A minibinder against the glycerol-3-phosphate regulon repressor

This site on the glycerol-3-phosphate regulon repressor of Pseudomonadota posed a problem of mixed chemistry. Its strands and helices presented nonpolar side chains, while neighbouring loops carried charged groups, so a binder had to cover an oily surface without burying unpaired charges. All structures and binding outcomes described here were computed from models of the complex, not measured.

Target sequence: MKAGDAIVLDAGTTMIELARQITHLPLRVITSDLHIALFLSEFKQIEVTIIGGRIDDSSQSCIGDHGRRLLQTIWPDLAFVSCNGWDLEKGITAPTEEKAALKRDLMANARRRILLADSSKYGAWSLFNIAPLASLTDIVTDAHLPDKTREALETLSPQLIIAD

Starting binder sequence: MSESAILYILAMIYGILAENGPDDEEEVEENIEEIKEAIEEMEENGDEAGKKFLEKFVKKLEERLRKLKKR

Co-folded model of the target and the binder:
């Protein structure tokens, strides 16, 4: 049996931009971001589940073990995540252990795990690993990615999408 | 986020909905037209990989639309 309508949205302005584009669609949206959850909750075709827990002041999103336990019980179709840095060797990373752990669990059970990351953050990293790049199914980035980097990424299993 | 990134992502979402999504013919038709416009832009810019990727989702949505019209 196929779920067909469940997506996870990470926190951040990129994810808020995406949320504005799906308001008419009959989706089940799971998110840790307070702004996304409040915004989407006003659209009757969308069922919103907020991943609860302690609010991280800098992102106004929930972190901590409570939300991670919820994520371990669901099987989303798509998970869209962002990161503070991404790199061939270091993978995707985040600046705090709690953010890294939550982002890892946002993706863990999803059929497709999609990184949305701009090229300016390639080769940068923060202290905590979220996941290796090979564990993703898709990477969406932009055309400013250098040709050498693009070629190296194309040898990996994720589908690389250059958007301009 | 660029417009082409948004359209790629919407095509993924439309793909999962095409198999289990709502029965609103007009909404499906609008989504098809939006993706077709993105395909034309990709063709004009020489983005053959992006074009072929979106064409798969258009075909799935068109099949669903035909099923909806038979109801």
């Amino acid at each position: 049996m196929k779920a067909g309508d469940a997506i996870v949205l990470d926190a951040g302005t990129t994810m808020i931009e995406l949320a504005r584009q799906i308001t008419h669609l009959p989706l089940r949206v799971i998110t840790s971001d307070l702004h996304i959850a409040l915004f989407l909750s006003e659209f009757k075709q969308i069922e919103v589940t907020i991943i609860g827990g302690r609010i991280d002041d800098s992102s106004q999103s929930c972190i901590g073990d409570h939300g991670r336990r919820l994520l371990q019980t669901i099987w989303p179709d798509l998970a869209f995540v962002s990161c503070n840095g991404w790199d061939l060797e270091k993978g995707i990373t985040a600046p705090t252990e709690e953010k890294a752990a939550l982002k890892r669990d946002l993706m863990a059970n999803a059929r497709r795990r999609i990184l949305l990351a701009d090229s300016s953050k390639y080769g940068a990293w923060s202290l905590f690993n979220i996941a290796p790049l090979a564990s993703l199914t898709d990477i969406v980035t932009d055309a400013h990615l250098p040709d050498k980097t693009r070629e190296a990424l194309e040898t990996l299993s994720p589908q690389l999408i250059i958007a301009d | 986020m660029s417009e082409s990134a948004i359209l790629y992502i919407l095509a993924m979402i439309y793909g999962i909905l095409a198999e289990n999504g709502p029965d609103d013919e007009e909404e499906v038709e609008e989504n098809i037209e939006e993706i077709k416009e993105a395909i034309e832009e990709m063709e004009e810019n020489g983005d053959e990989a992006g074009k072929k990727f979106l064409e798969k989702f258009v075909k799935k949505l068109e099949e669903r639309l035909r099923k909806l019209k038979k109801r």

The 71-residue binder initially engaged the target mainly through its first helix. A script chose the swaps, applying each set to the running best. Swaps always refer to binder positions.

Design 1. S2R, M12S, Y14E and E19S were applied to the starting binder. Its Met12 lay against target Ile114 and its Tyr14 against Leu25, whereas Ser2 only grazed the target and Glu19 had no stable partner. The swaps appeared to impair predicted binding. No reliable pose emerged, possibly because two hydrophobic contacts had been given to polar side chains.

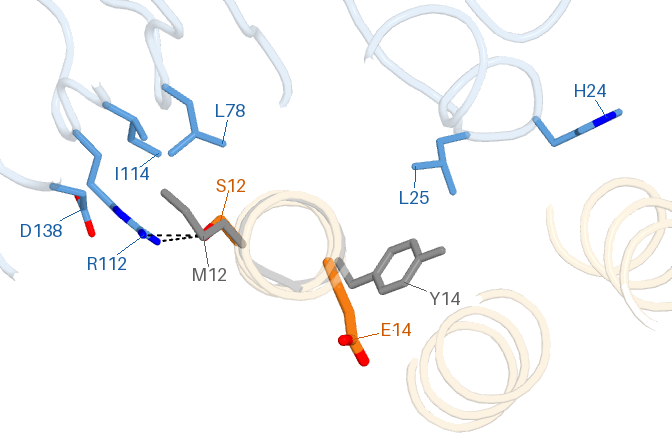
M12S and Y14E near target Leu25 and Ile114, with old side chains gray, new ones orange and target residues blue. In every panel, a dashed line is a polar contact in that particular model; the text goes by what most predictions agree on, which may be fewer bonds.

Design 2. L10Y, M12N, E19K and E27L altered two packing residues of the binder, Leu10 (against target Gln21) and Met12, and two glutamates with little or no contact. With these swaps, predicted binding weakened. The binder could not be placed with confidence. Asparagine may have suited target Ile114 poorly, although its effect was not isolated.

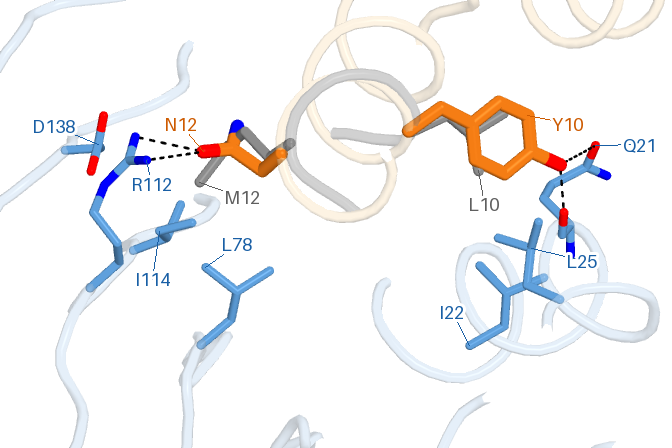
M12N and L10Y near target Gln21, Leu25 and Ile114.

Design 3. L10F, M12Q, I13Y and I16L extended the changes to binder Ile13, which touched target Leu27 and Phe80, and binder Ile16, which touched Gly4, Asp5, Asp77 and Leu78. The variant was predicted to associate less readily than the running best, still the starting binder. Its pose was uncertain, and the added aromatic rings may have crowded the helix face.

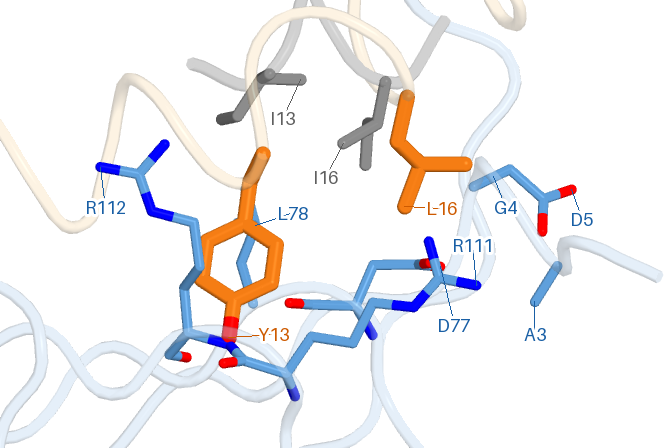
I13Y and I16L, overlaid on the earlier pose, near target Asp5, Asp77 and Leu78.

Design 4. A5M, Y8M, L17R and A49T came together. Binder Ala5 had grazed target Val140 and Ala163, Tyr8 had met target Ile161, and Leu17 had rested on target Asp5, Leu25, Pro26 and Leu27; Ala49 had no lasting contact. The swaps appeared to improve predicted binding, and this design became the running best. In a shifted pose, Met5 reached target Leu116, Ala117, Thr141 and Ala163, Met8 covered target Val140 and Ile161, and Thr49 made only glancing contact. Arg17 formed a salt bridge with target Asp5 while staying against Pro26. Fuller packing on the strands and charge pairing at the loop were both plausible contributors.

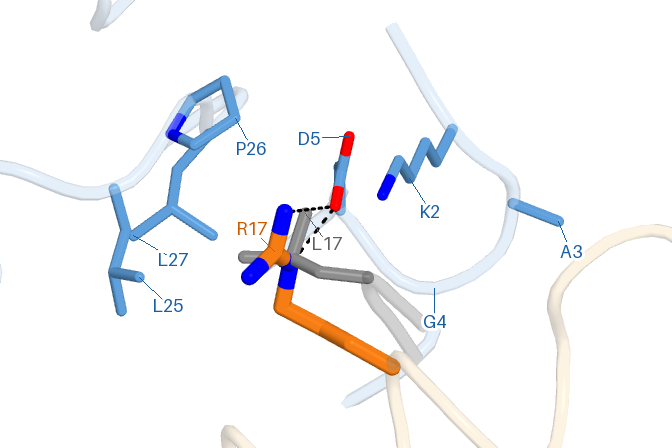
L17R near target Asp5, Leu25, Pro26 and Leu27.

Design 5. M1S shortened the binder's first residue, which lay against target Thr14, Leu116 and Asp118. With M1S, predicted binding weakened sharply. No dependable pose remained, suggesting that the long methionine side chain anchored this end of the helix.

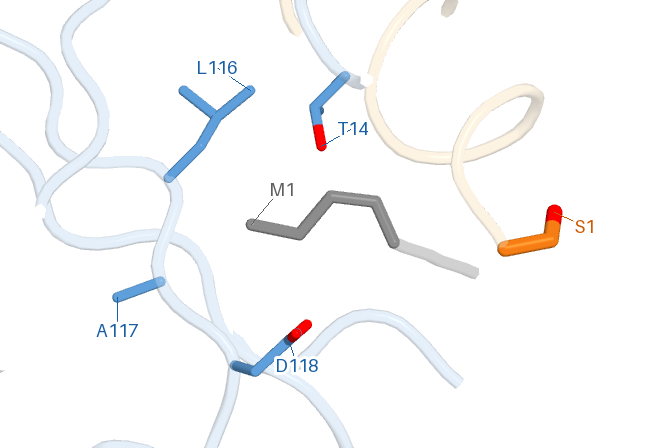
M1S, overlaid on the earlier pose, near target Thr14, Leu116 and Asp118.

Design 6. M1S was combined with L10V, M12F and G21I. Binder Leu10 had touched target Gln21, Met12 had touched target Ile114, Asp138 and Ile161, and Gly21 had brushed target Ala3. The variant was expected to associate less readily than the running best. Val10 kept its contact and Phe12 added target Phe80 and Arg112, but Ser1 only grazed target Asp142 and Ile21 found no partner. The loss was smaller than with M1S alone, perhaps because the phenyl ring partly compensated.

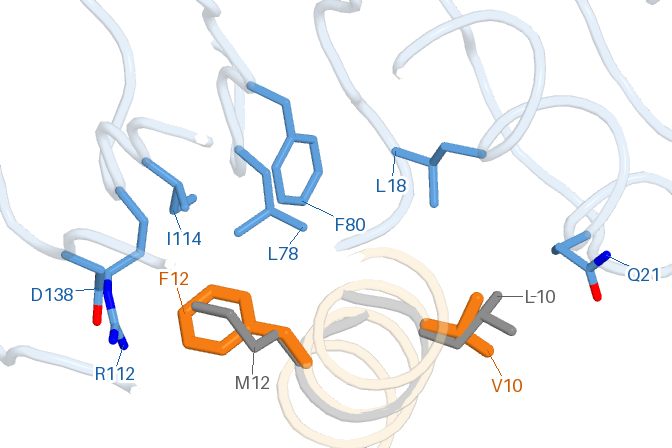
M12F and L10V near target Gln21, Phe80 and Ile114.

Design 7. E48K reversed a charge on the binder's third helix, at a position without sustained target contact. The swap appeared to have essentially no effect on predicted binding and was not kept. Lys48 also lacked a partner, which probably explained the indifference.

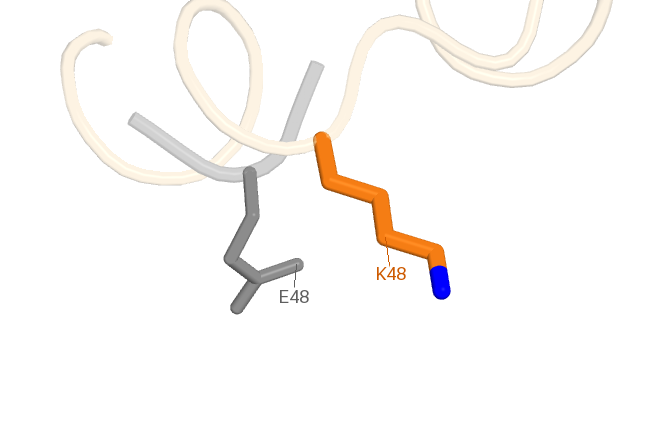
E48K, with no target residue close enough to be drawn.

Design 8. S4K replaced a binder serine that sat against Ala163 and Asp164 at the target's C terminus. With S4K, predicted binding weakened greatly. The model gave no trustworthy pose, and the earlier contacts did not explain the loss, since lysine could in principle pair with the aspartate.

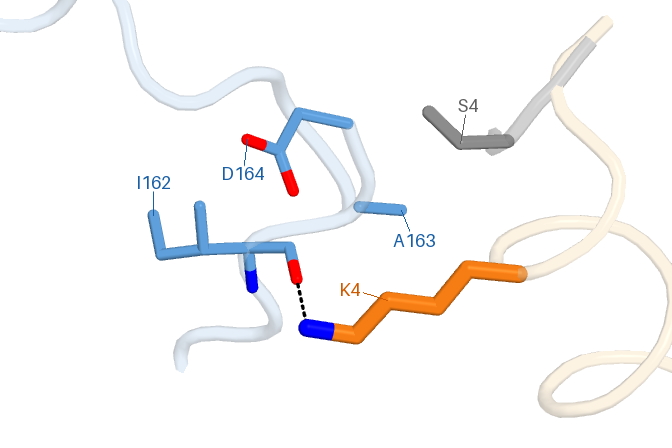
S4K near target Ile162, Ala163 and Asp164.

Design 9. I13V, I16T and R17W changed three contacting residues. Binder Ile13 had met target Ile7 and Phe80, Ile16 had met target Leu78 and Arg112, and Arg17 had paired with target Asp5. The variant was predicted to associate far less readily than the running best. It had no well-defined pose, plausibly because smaller side chains loosened the packing and tryptophan could not supply the salt bridge.

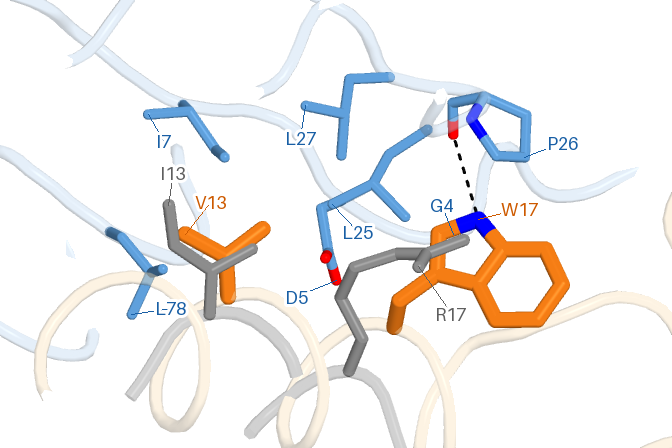
I13V and R17W near target Asp5, Ile7 and Pro26.

Design 10. I9D, I13Q and I16L changed the same two isoleucines along with binder Ile9, which sat among target Leu18, Phe80, Leu116 and Val140. The swaps appeared to impair predicted binding severely. No convincing placement was found. Burying a carboxylate and an amide among nonpolar side chains would probably carry a heavy desolvation cost.

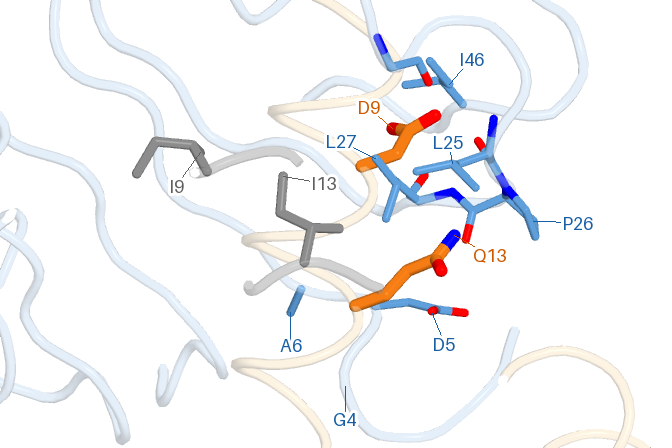
I9D and I13Q, overlaid on the earlier pose, with target Ile22, Leu25 and Leu27.

Design 11. L10S, I13Y, I16Q and R17K replaced the binder leucine beside target Gln21, the isoleucines on target Phe80 and Leu78, and the arginine paired with target Asp5. With these swaps, predicted binding weakened markedly. The pose was unresolved. Because lysine preserved the positive charge, disrupted hydrophobic packing seemed a likely contributor.

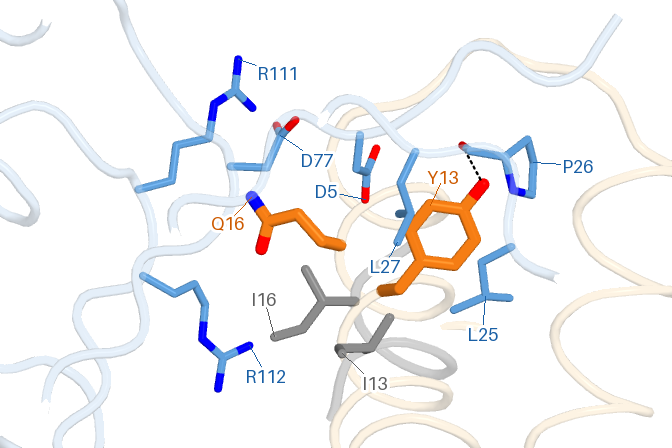
I13Y and I16Q near target Asp5, Leu27 and Asp77.

Design 12. S4K was combined with P22L and N31A. Binder Ser4 lay against target Ala163 and Asp164, Pro22 had no stable contact, and Asn31 was hydrogen-bonded to target Lys2. The variant was predicted to associate more readily than the running best and replaced it. The pose shifted, with Lys4 forming a salt bridge to target Asp164 and a hydrogen bond to the Ile162 backbone. Binder Met1 left target Leu116 for Glu17 and Leu18, gaining a backbone hydrogen bond to Glu17, while binder Met5 lost some packing. Neither Leu22 nor Ala31 held a contact. Given design 8, one or both may have allowed a pose that accommodated the lysine.

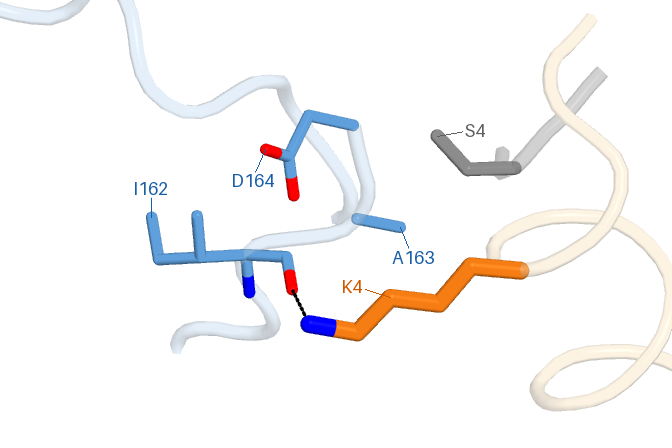
S4K beside target Ile162, Ala163 and Asp164.

Design 13. I16M replaced a binder isoleucine that now touched target Asp77, Leu78 and Arg111. The swap appeared to improve predicted binding and was carried forward. Met16 lay against target Asp5, Ile7, Asp77 and Leu78. Its longer, unbranched chain probably reached nonpolar surface more easily, outweighing the loss of hydrogen bonds from binder Lys4 and Tyr14.

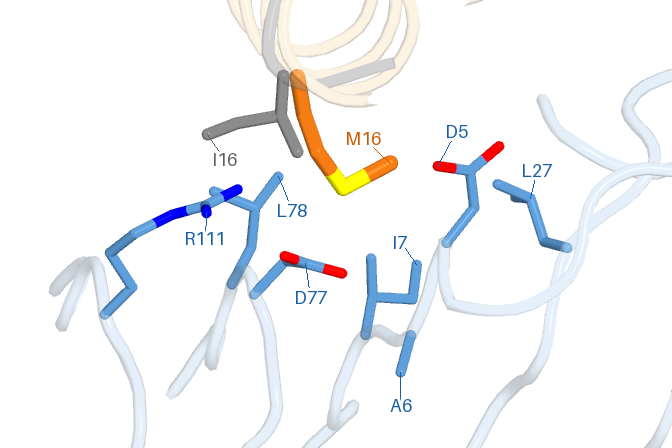
I16M near target Asp5, Ile7, Asp77 and Leu78.

Design 14. I6Y, L10T, R17V and L22F were introduced together. Binder Ile6 had rested on target Gln21, Arg17 had bonded to target Asp5 and the Pro26 backbone, and both leucines had made only light contact. With these swaps, predicted binding weakened sharply. Tyr6 occupied target Thr14, Glu17 and Leu18, and binder Met1 lost its hold on the latter two. Val17 kept only packing with target Pro26, while Phe22 met target Leu25. The new contacts apparently could not repay the displaced methionine and missing salt bridge.

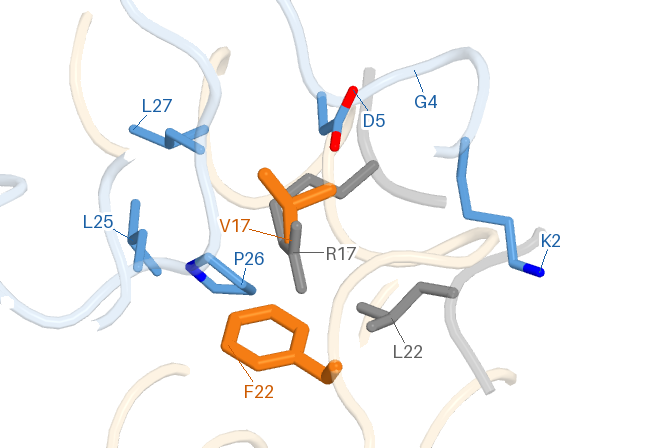
R17V and L22F near target Asp5, Leu25 and Pro26.

Design 15. E3Y, E48K and E62K removed three binder glutamates, none in steady contact with the target. The variant was predicted to associate less readily than the running best. The replacements also lacked partners, so contacts did not explain the result; altered overall charge was one possibility.

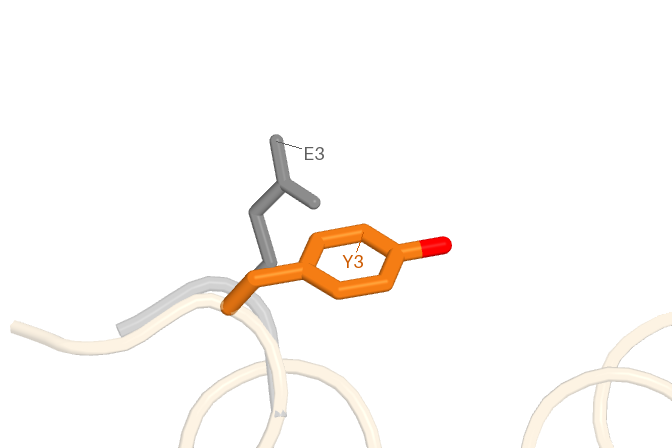
E3Y, with no target residue near enough to be shown.

Design 16. K4R, R17K, N20Q and L22M each preserved side-chain character. Binder Lys4 had touched target Ala163 and Asp164, Arg17 had paired with target Asp5, Asn20 had hydrogen-bonded to target Asp5 and Asp77, and Leu22 had brushed target Lys2. The swaps appeared to impair predicted binding. Arg4 and Lys17 bonded to the target backbone at Ile162 and Pro26, respectively, but the salt bridge was absent and Gln20 lay against target Ala3 and Gly4. Engaging the aspartates probably required a particular reach and geometry.

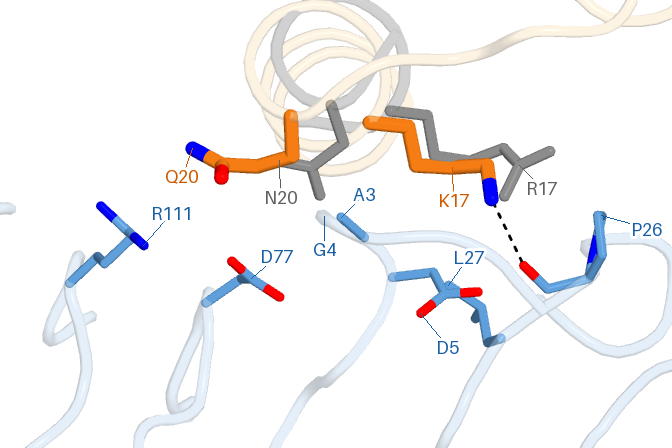
R17K and N20Q near target Asp5, Pro26 and Asp77.

Design 17. I9L, D23Q and E27V changed the binder isoleucine on target Leu18, Phe80 and Leu116, plus two acidic residues with little or no contact. With these swaps, predicted binding weakened greatly. Leu9 kept the same partners and binder Met5 and Ile6 gained packing, but Met1 again lost target Glu17 and Leu18. Altered branching may have repositioned the helix, although the other swaps could not be excluded as causes.

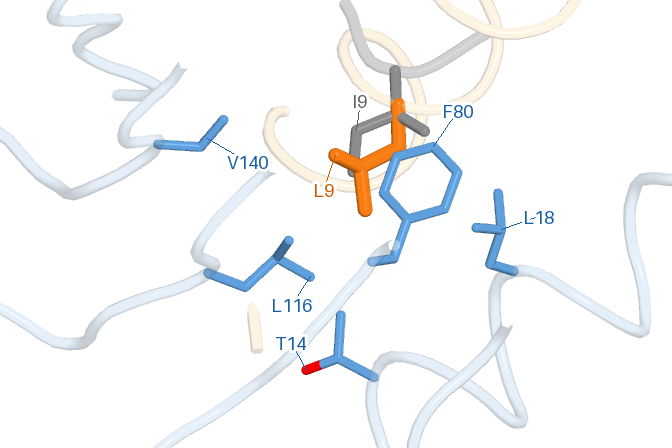
I9L near target Leu18, Phe80 and Leu116.

Design 13 was the best overall, carrying S4K, A5M, Y8M, I16M, L17R, P22L, N31A and A49T. It was predicted to bind far better than the starting binder, with a confidently modelled interface.

Final binder sequence: MSEKMILMILAMIYGMRAENGLDDEEEVEEAIEEIKEAIEEMEENGDETGKKFLEKFVKKLEERLRKLKKR

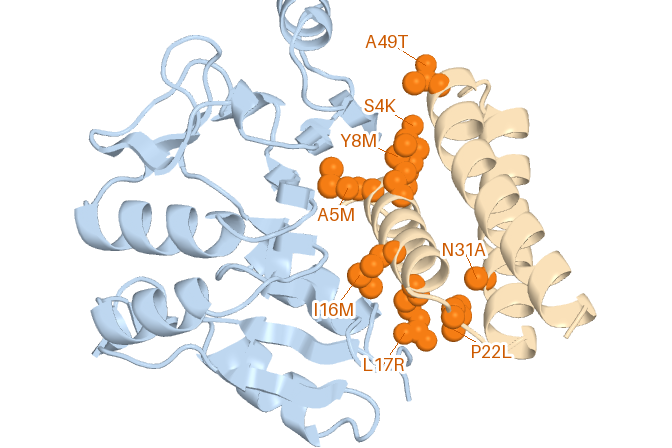
The final complex, with the target pale blue, the binder pale orange and side chains that differ from the start as orange spheres.

The predictions favored a helix with a continuous nonpolar face. Binder Ile9 and Ile13 covered the region around target Phe80, methionines at 5, 8 and 12 lay along the strands, and Met16 reached target Ile7 and Leu78. Binder Met1 held one end against target Thr14, Glu17 and Leu18. Single swaps supported methionine at 1 and 16, whereas the other preferences were inferred from combinations and contacts.

At the margins, the predictions favored matched polar groups: Arg17 for target Asp5, Asn20 for target Asp5 and Asp77, and Lys4 near target Asp164, the last favored only when accompanied by P22L and N31A. They argued against shortening Met1 or crowding it from position 6, placing polar side chains at 9, 12, 13 or 16, giving up the salt bridge at 17, and assuming that conservative or noncontacting swaps were harmless.